# Side-chain swaps in a minibinder against a bacterial TIR domain protein

Target, a TIR domain-containing protein from Alphaproteobacteria: MGAHVFLSYASADRALADEITRSLGEAGLTVTRPDTIAAPTDGPSLDALKTALTNADVMIAIVPPTGTPGSNNVSFEVGAADALDKPVVAVTNDVSDAIDFGRFQPVSAKDLPDLVRHVRALLKGQ

Starting minibinder, 83 residues: SEEEEILKGKRKYFDGMVKLMKSALDELKKKVKDDKGSKEVDEFSKELDKFADEQAGKKDPDFKELFDYLKDVFKLIIKILPN

Predicted starting complex, target first:
Amino acid sequence: MGAHVFLSYASADRALADEITRSLGEAGLTVTRPDTIAAPTDGPSLDALKTALTNADVMIAIVPPTGTPGSNNVSFEVGAADALDKPVVAVTNDVSDAIDFGRFQPVSAKDLPDLVRHVRALLKGQ
Amino acid sequence: SEEEEILKGKRKYFDGMVKLMKSALDELKKKVKDDKGSKEVDEFSKELDKFADEQAGKKDPDFKELFDYLKDVFKLIIKILPN
């Protein structure tokens, strides 16, 4: 019985998102990604985002460098998860350039087993 | 300089977040069905505009407060959108 993870990422981070998805799947977690809840031409609606995050047990956000494409959308989705009281794990390859969300300390993507342990700890505290 | 490029990135990011939040509020207003909800959206939008204007004169705008507004936008969306 696996928990549901919503994985938010910018298209430039797709390769890392695939690695994280694989690692979480090996740990028995189900991953939902923005690509799977949006029509190719329309993007996600507020209703679709609300539904996907309501069904998730935790969010992982791969935080792109500040001001790069997709950084605003990832942050917007983090804000949505926060408003729904969903635990959030902020992940970055380049923590020196990551926006500080004020509430979430970035976790390094360079150690995926550590990321998985962090996610499990959050799920356990629910 | 490197510092100047970082500040430009932060400024662009801040302005983009405000734009996204206002876009979400506009979408929400189209879905609100009563005068009370419509007024709540308008009042929040005015507060967000005031905040953005106050930050326009700052070299390093307040991202902590920005993210508080972001959370509040979604709390309003949850309150107003029908289940």
């Amino acid at each position: 019985m696996g928990a549901h993870v919503f994985l938010s990422y910018a298209s430039a981070d797709r390769a890392l998102a695939d690695e994280i998805t694989r690692s979480l799947g090996e740990a028995g977690l189900t991953v939902t990604r923005p690509d799977t809840i949006a029509a190719p031409t329309d993007g996600p609606s507020l209703d679709a985002l609300k539904t996907a995050l309501t069904n998730a047990d935790v969010m992982i956000a791969i935080v792109p460098p500040t001001g790069t494409p997709g950084s605003n959308n990832v942050s917007f989705e983090v804000g949505a998860a926060d408003a729904l009281d969903k635990p959030v794990v902020a992940v970055t390859n380049d923590v020196s350039d990551a926006i500080d969300f004020g509430r979430f300390q970035p976790v390094s993507a360079k150690d995926l087993p550590d990321l998985v342990r962090h996610v499990r700890a959050l799920l356990k505290g629910q | 300089s490197e510092e100047e490029e970082i500040l430009k990135g932060k400024r662009k990011y801040f302005d983009g977040m405000v734009k996204l939040m206002k876009s979400a509020l506009d979408e929400l207003k189209k879905k609100v069905k009563d005068d009370k909800g419509s007024k709540e959206v308008d009042e929040f939008s005015k507060e967000l505009d005031k905040f953005a204007d106050e930050q326009a004169g700052k070299k390093d705008p307040d991202f902590k407060e920005l993210f508080d507004y972001l959370k509040d936008v979604f709390k309003l969306i949850i309150k107003i959108l029908p289940n």

The site centred on the target helix bearing polar Asn72 and Ser75, followed by nonpolar Phe76, Ala80, Ala83 and Leu84. The binder's first helix laid Tyr13 and Met17 against the polar end, while its third brought Leu70, Phe74 and Ile78 onto the nonpolar stretch. All structures and outcomes here were computed rather than measured, and real binding may differ.

## Glycine 16 to asparagine, lysine 75 to methionine

The predicted effect of these swaps on affinity was detrimental, so the starting design stayed. Binder Met75, in the third helix, settled against target Ala83, which the lysine had only grazed, while Asn16 in the first remained marginal. Binder Tyr13 and Glu27 lost their packing on target Thr66 and Leu46, perhaps outweighing that gain.

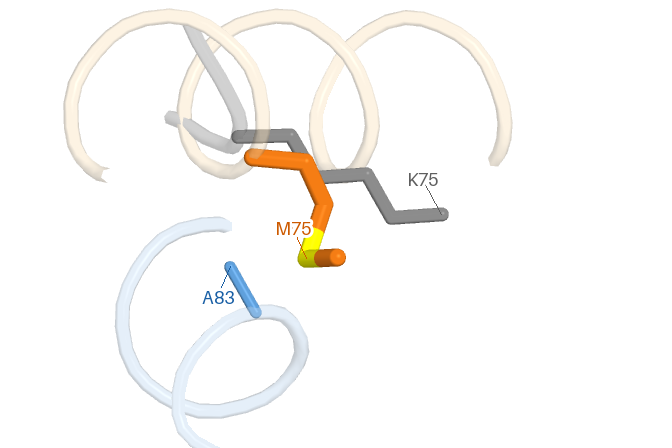
Lysine 75 to methionine beside target Ala83, with the old side chain gray, the new one orange and the target blue. In every panel, a dashed line is a polar contact in that particular model; the text follows the consensus of the predictions, so the two can differ.

## Tyrosine 13 to tryptophan, leucine 28 to phenylalanine, lysine 75 to leucine

For this variant, modelled binding deteriorated relative to the start. Binder Trp13 still hydrogen-bonded to target Asn72 and Ser75 but left Thr66. Binder Phe28 found no steady partner, and Leu75 rested on target Ala83. The larger ring at 13 may have fitted less well, though it was not tested alone.

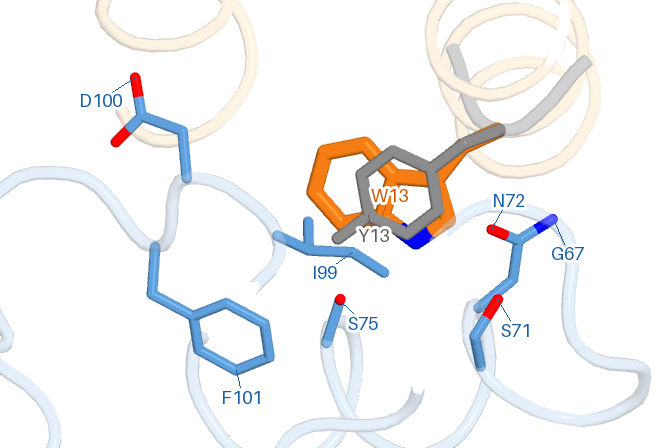
Tyrosine 13 to tryptophan among target Ser71, Asn72, Ser75 and Ile99.

## Phenylalanine 63 to tyrosine, phenylalanine 67 to alanine

Predicted affinity came out about flat for these third-helix swaps, and neither was kept. Binder residue 63 made no steady contact in either form. Trimming residue 67 removed its packing on target Phe101, suggesting that this aromatic pairing had contributed little.

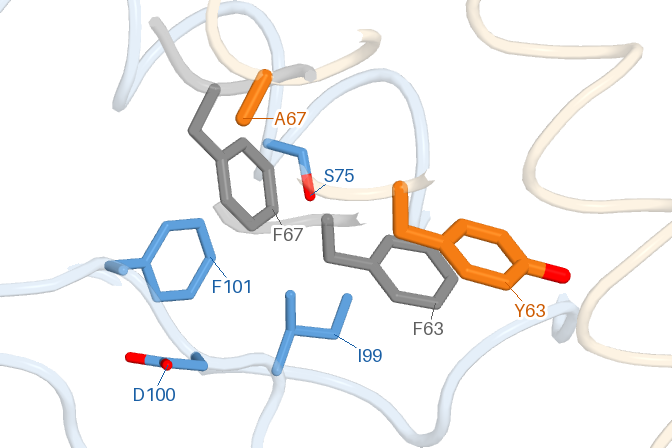
Phenylalanine 67 to alanine and phenylalanine 63 to tyrosine near target Ile99 and Phe101.

## Tyrosine 13 to leucine, leucine 70 to tyrosine, isoleucine 77 to tyrosine

According to the prediction, these swaps made the binder far worse than the start at holding the target. It could not be placed reliably, leaving no new contacts to interpret. Leucine lacks a hydrogen-bonding side chain, and the two new tyrosines may have crowded target Phe76 and Leu46, but that is conjecture.

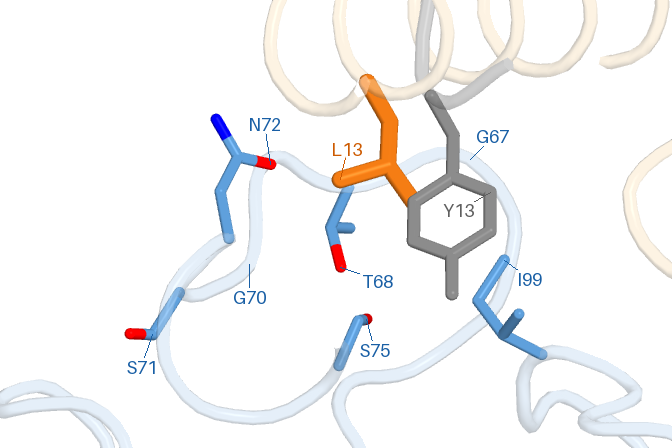
Tyrosine 13 to leucine with target Ser71, Asn72 and Ser75.

## Glycine 9 to asparagine, leucine 70 to asparagine

With both asparagines in place, predicted binding was greatly enhanced, and this became the best design so far. Binder Leu70 had lain against target Phe76 and Gly79. Asn70 kept the Phe76 contact and added a hydrogen bond to the target's Ser75 backbone. Binder residue 9 stayed at the rim, so the short amide at 70 seemed the likelier cause, although the swaps were not separated.

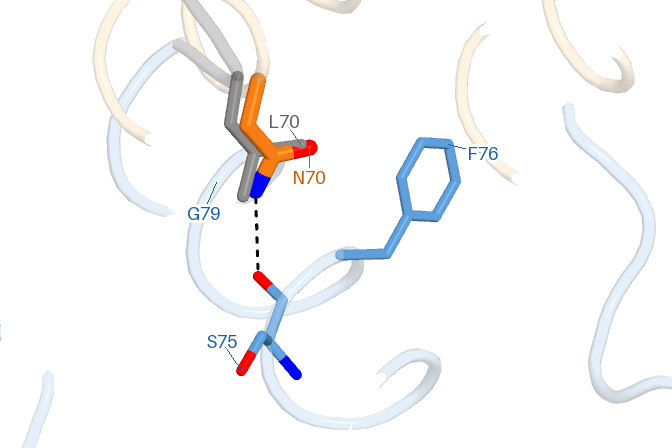
Leucine 70 to asparagine against target Ser75, Phe76 and Gly79.

## Lysine 12 to tyrosine, methionine 21 to phenylalanine, asparagine 70 to alanine

The expected effect on affinity was strongly detrimental compared with the new best design. Binder Tyr12 gained packing on target Gly67 and Pro69, and Phe21 touched target Phe76 as methionine had. Binder Ala70, however, gave up both the backbone hydrogen bond and the Phe76 contact, a plausible source of the loss.

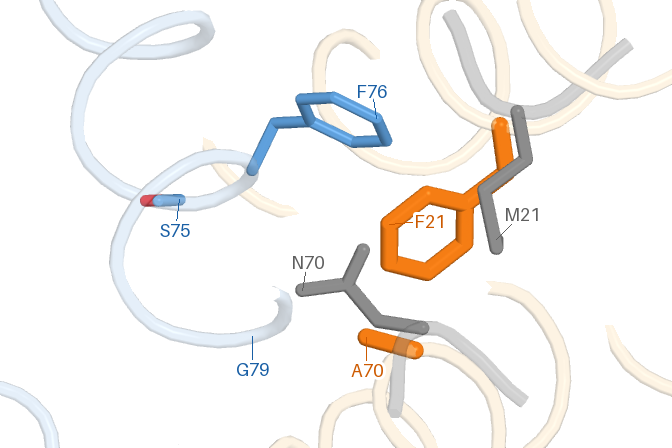
Asparagine 70 to alanine and methionine 21 to phenylalanine around target Ser75 and Phe76.

## Methionine 17 to lysine, methionine 21 to isoleucine, phenylalanine 74 to leucine

For this variant, computed binding persisted roughly unchanged, and the swaps were set aside. Binder Lys17 hydrogen-bonded to target Ser75 and formed a salt bridge with Asp100. Binder Ile21 and Leu74 both lost target Phe76, the leucine lying instead on Ala80, Ala83 and Leu84, and binder Asn70 lost its hydrogen bond. Gains and losses may have cancelled.

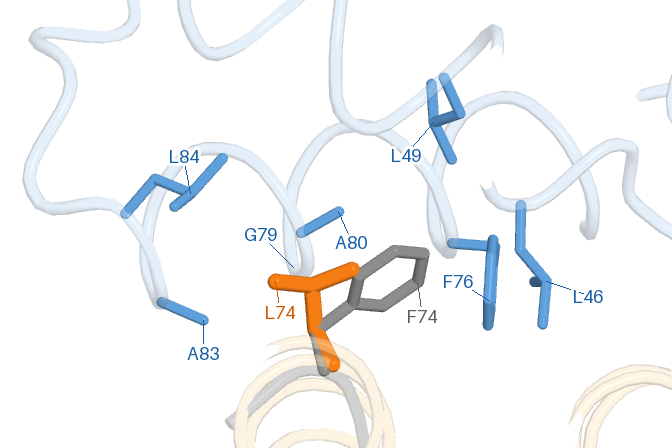
Phenylalanine 74 to leucine among target Leu49, Phe76, Ala80 and Leu84.

## Asparagine 9 to histidine, leucine 81 to asparagine

Predicted affinity went sharply down with this pair. The contacts explained little: binder His9 remained peripheral, and Asn81, in the terminal loop, kept the backbone hydrogen bond to target Lys50. Elsewhere, binder Tyr13 and Phe67 slipped off target Ser71 and Ile99, respectively.

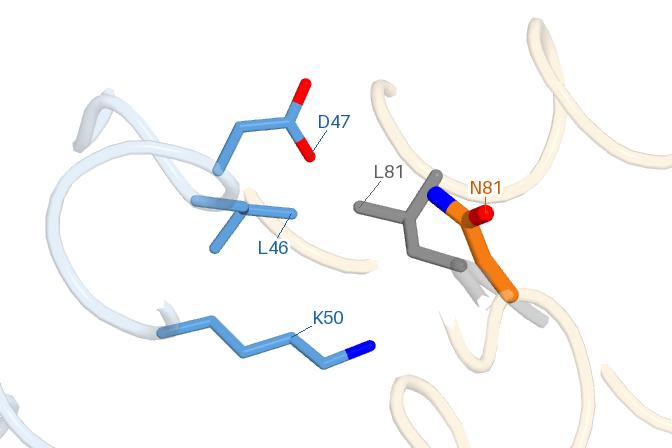
Leucine 81 to asparagine near target Leu46, Asp47 and Lys50.

## Lysine 10 to arginine, alanine 24 to valine

According to the prediction, these first-helix swaps made the binder better at holding the target, and both were carried forward. Binder Val24 reached target Leu46 as well as Phe76, so its extra methyl groups may have filled a hydrophobic gap. Binder Arg10, like the lysine, only brushed target Thr66.

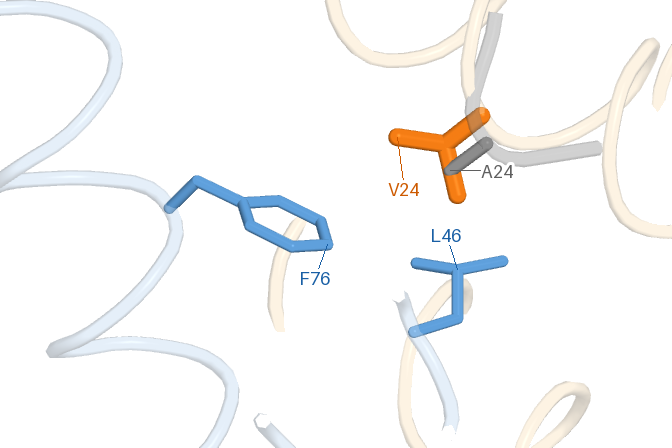
Alanine 24 to valine beside target Leu46 and Phe76.

## Leucine 28 to methionine, lysine 75 to arginine, proline 82 to alanine

With these swaps applied, expected binding was about maintained, and the best design so far stood. Binder Met28 picked up target Leu46, Arg75 stayed on target Ala83, and Ala82 had no steady partner. The new packing was perhaps offset by losing the salt bridge to target Asp47 and the hydrogen bond to Lys50.

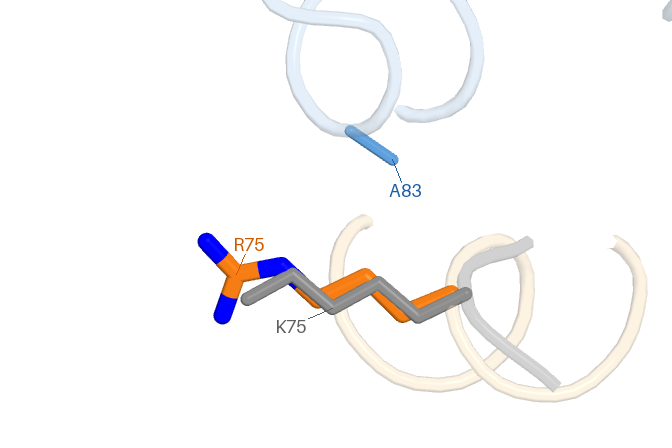
Lysine 75 to arginine next to target Ala83.

## Arginine 10 to leucine, glycine 16 to serine, phenylalanine 74 to asparagine

The computed effect on affinity was severely detrimental. Binder Phe74 had spanned the target from Leu49 and Lys50 across to Ala83 and Leu84. Asn74 hydrogen-bonded to the target's Phe76 backbone but covered much less of this largely nonpolar patch, probably a poor exchange. Binder Leu10 gained packing on target Thr66, Ser16 stayed marginal, and Tyr13 lost its backbone bond to target Asn72.

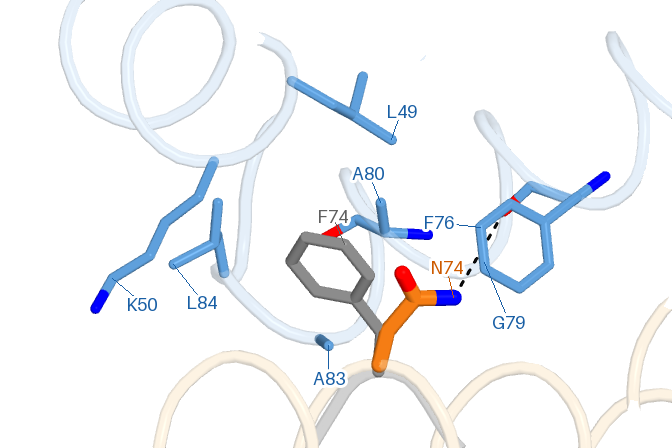
Phenylalanine 74 to asparagine amid target Leu49, Phe76, Ala80 and Leu84.

## Methionine 17 to phenylalanine, isoleucine 78 to glycine

For this variant, predicted binding deteriorated greatly. Binder Phe17 lost contact with target Asn72, and Gly78 had no side chain to lay on target Leu84. Glycine also tends to destabilize helices, so either swap could have hurt. A new salt bridge from binder Arg10 to target Asp100 evidently did not compensate.

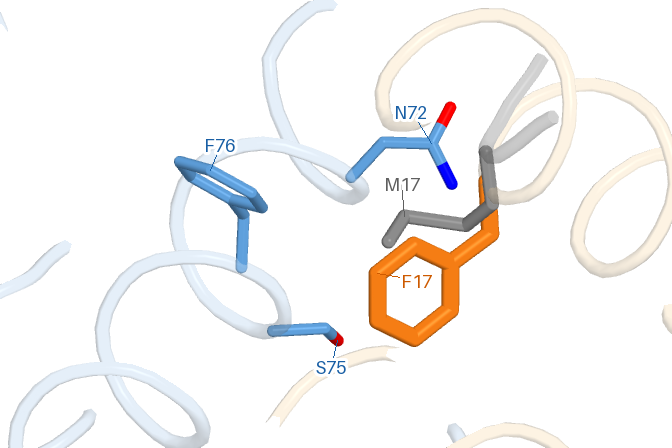
Methionine 17 to phenylalanine by target Asn72, Ser75 and Phe76.

## Tyrosine 13 to lysine, lysine 75 to leucine

Modelled affinity stayed about level, and the pair was not adopted. Binder Lys13 gave up the ring's broad packing but hydrogen-bonded to target Ser71, Asn72 and Ser75, suggesting that polar contacts could stand in for it. Binder Leu75 simply kept the contact with target Ala83.

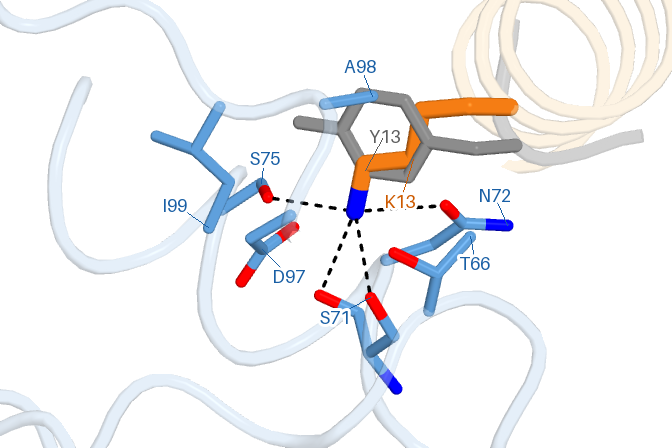
Tyrosine 13 to lysine among target Ser71, Asn72 and Ser75.

## Methionine 17 to isoleucine, asparagine 70 to glutamine, asparagine 83 to lysine

According to the prediction, these swaps left the binder far worse at holding the target. Binder Gln70 still bonded to the target's Ser75 backbone, but both it and Ile17 came off target Phe76. The longer amide or the branched isoleucine may have fitted poorly. The binder's terminal residue 83 only skimmed target Lys50, as before.

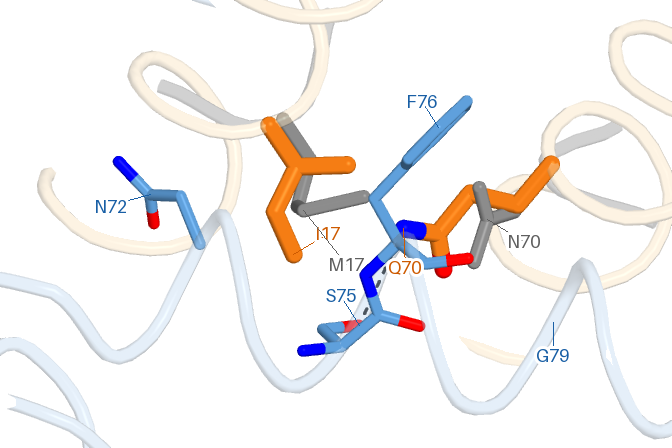
Asparagine 70 to glutamine and methionine 17 to isoleucine near target Asn72, Ser75 and Phe76.

## Methionine 17 to aspartate, lysine 31 to arginine, phenylalanine 67 to histidine

With these swaps applied, predicted binding was enhanced, and all three were kept. Binder Phe67 had rested on target Ile99 and Phe101, whereas His67 nestled among target Val78, Phe101, Gly102 and Phe104 and hydrogen-bonded to Asp82. A polar ring plausibly suited that mixed pocket. Binder Asp17 traded methionine's packing for a hydrogen bond to target Asn72, Arg31 preserved the salt bridge to target Asp47, and Asn70 lost its bond to the target backbone. No single swap could be credited.

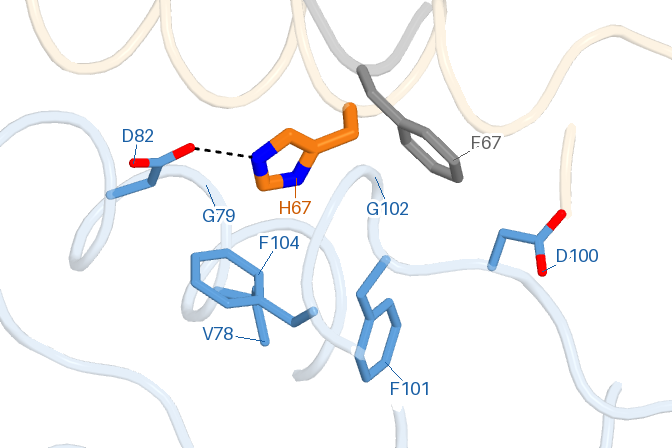
Phenylalanine 67 to histidine among target Val78, Asp82, Phe101 and Phe104.

## Glutamate 2 to histidine, isoleucine 78 to leucine

No appreciable effect on affinity was predicted, and neither swap was retained. Binder residue 2, early in the first helix, made no steady contact either way, while Leu78 covered target Leu84 much as isoleucine had.

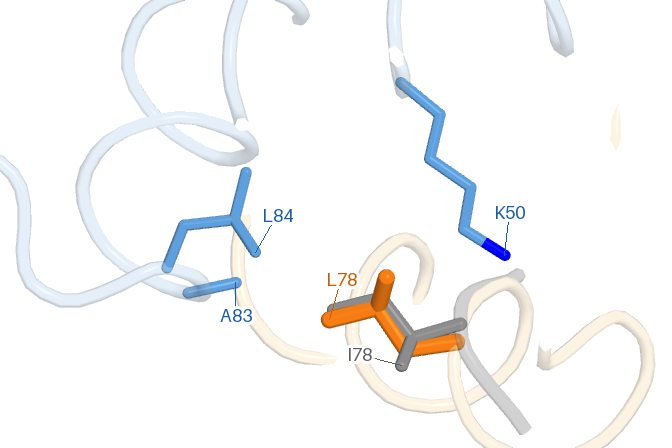
Isoleucine 78 to leucine beside target Lys50, Ala83 and Leu84.

## What the target wants from a binder

The best design overall: SEEEEILKNRRKYFDGDVKLMKSVLDELKKRVKDDKGSKEVDEFSKELDKFADEQAGKKDPDFKELHDYNKDVFKLIIKILPN

It carried Asn9, Arg10, Asp17, Val24, Arg31, His67 and Asn70, and was predicted to bind far better than the start, with a confidently modelled interface.

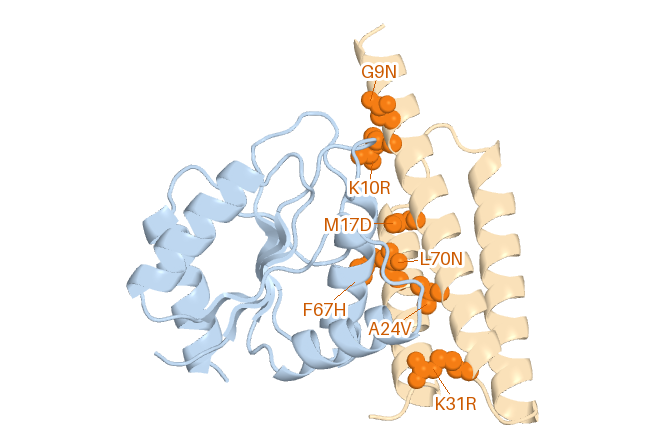
The whole final complex, with the target pale blue, the binder pale orange and the side chains that differ from the start as orange spheres.

The predictions favored a hydrophobic centre, with binder Leu20, Val24 and Phe74 around target Phe76, and isoleucine or leucine at 78 against target Leu84. Beside it, they favored hydrogen bonding to the target's Ser71, Asn72 and Ser75 patch, from binder Tyr13 (lysine was tolerated) and Asp17. The target's acidic residues were met by binder His67 and Lys71 at Asp82, and by a positive side chain at binder position 31 for Asp47. Asparagine was the preferred residue at binder position 70, although its hydrogen bond did not survive into the final model and so may not explain the preference.

Because swaps came in groups, what to avoid remains an inference. The predictions disfavored binders with asparagine at 74 or 81, glycine at 78, leucine or tryptophan at 13, phenylalanine or isoleucine at 17, or alanine, glutamine or tyrosine at 70. Extra packing at the rim brought no evident benefit. On the whole, they favored keeping the nonpolar patch covered and placing compact hydrogen-bonding side chains along its border.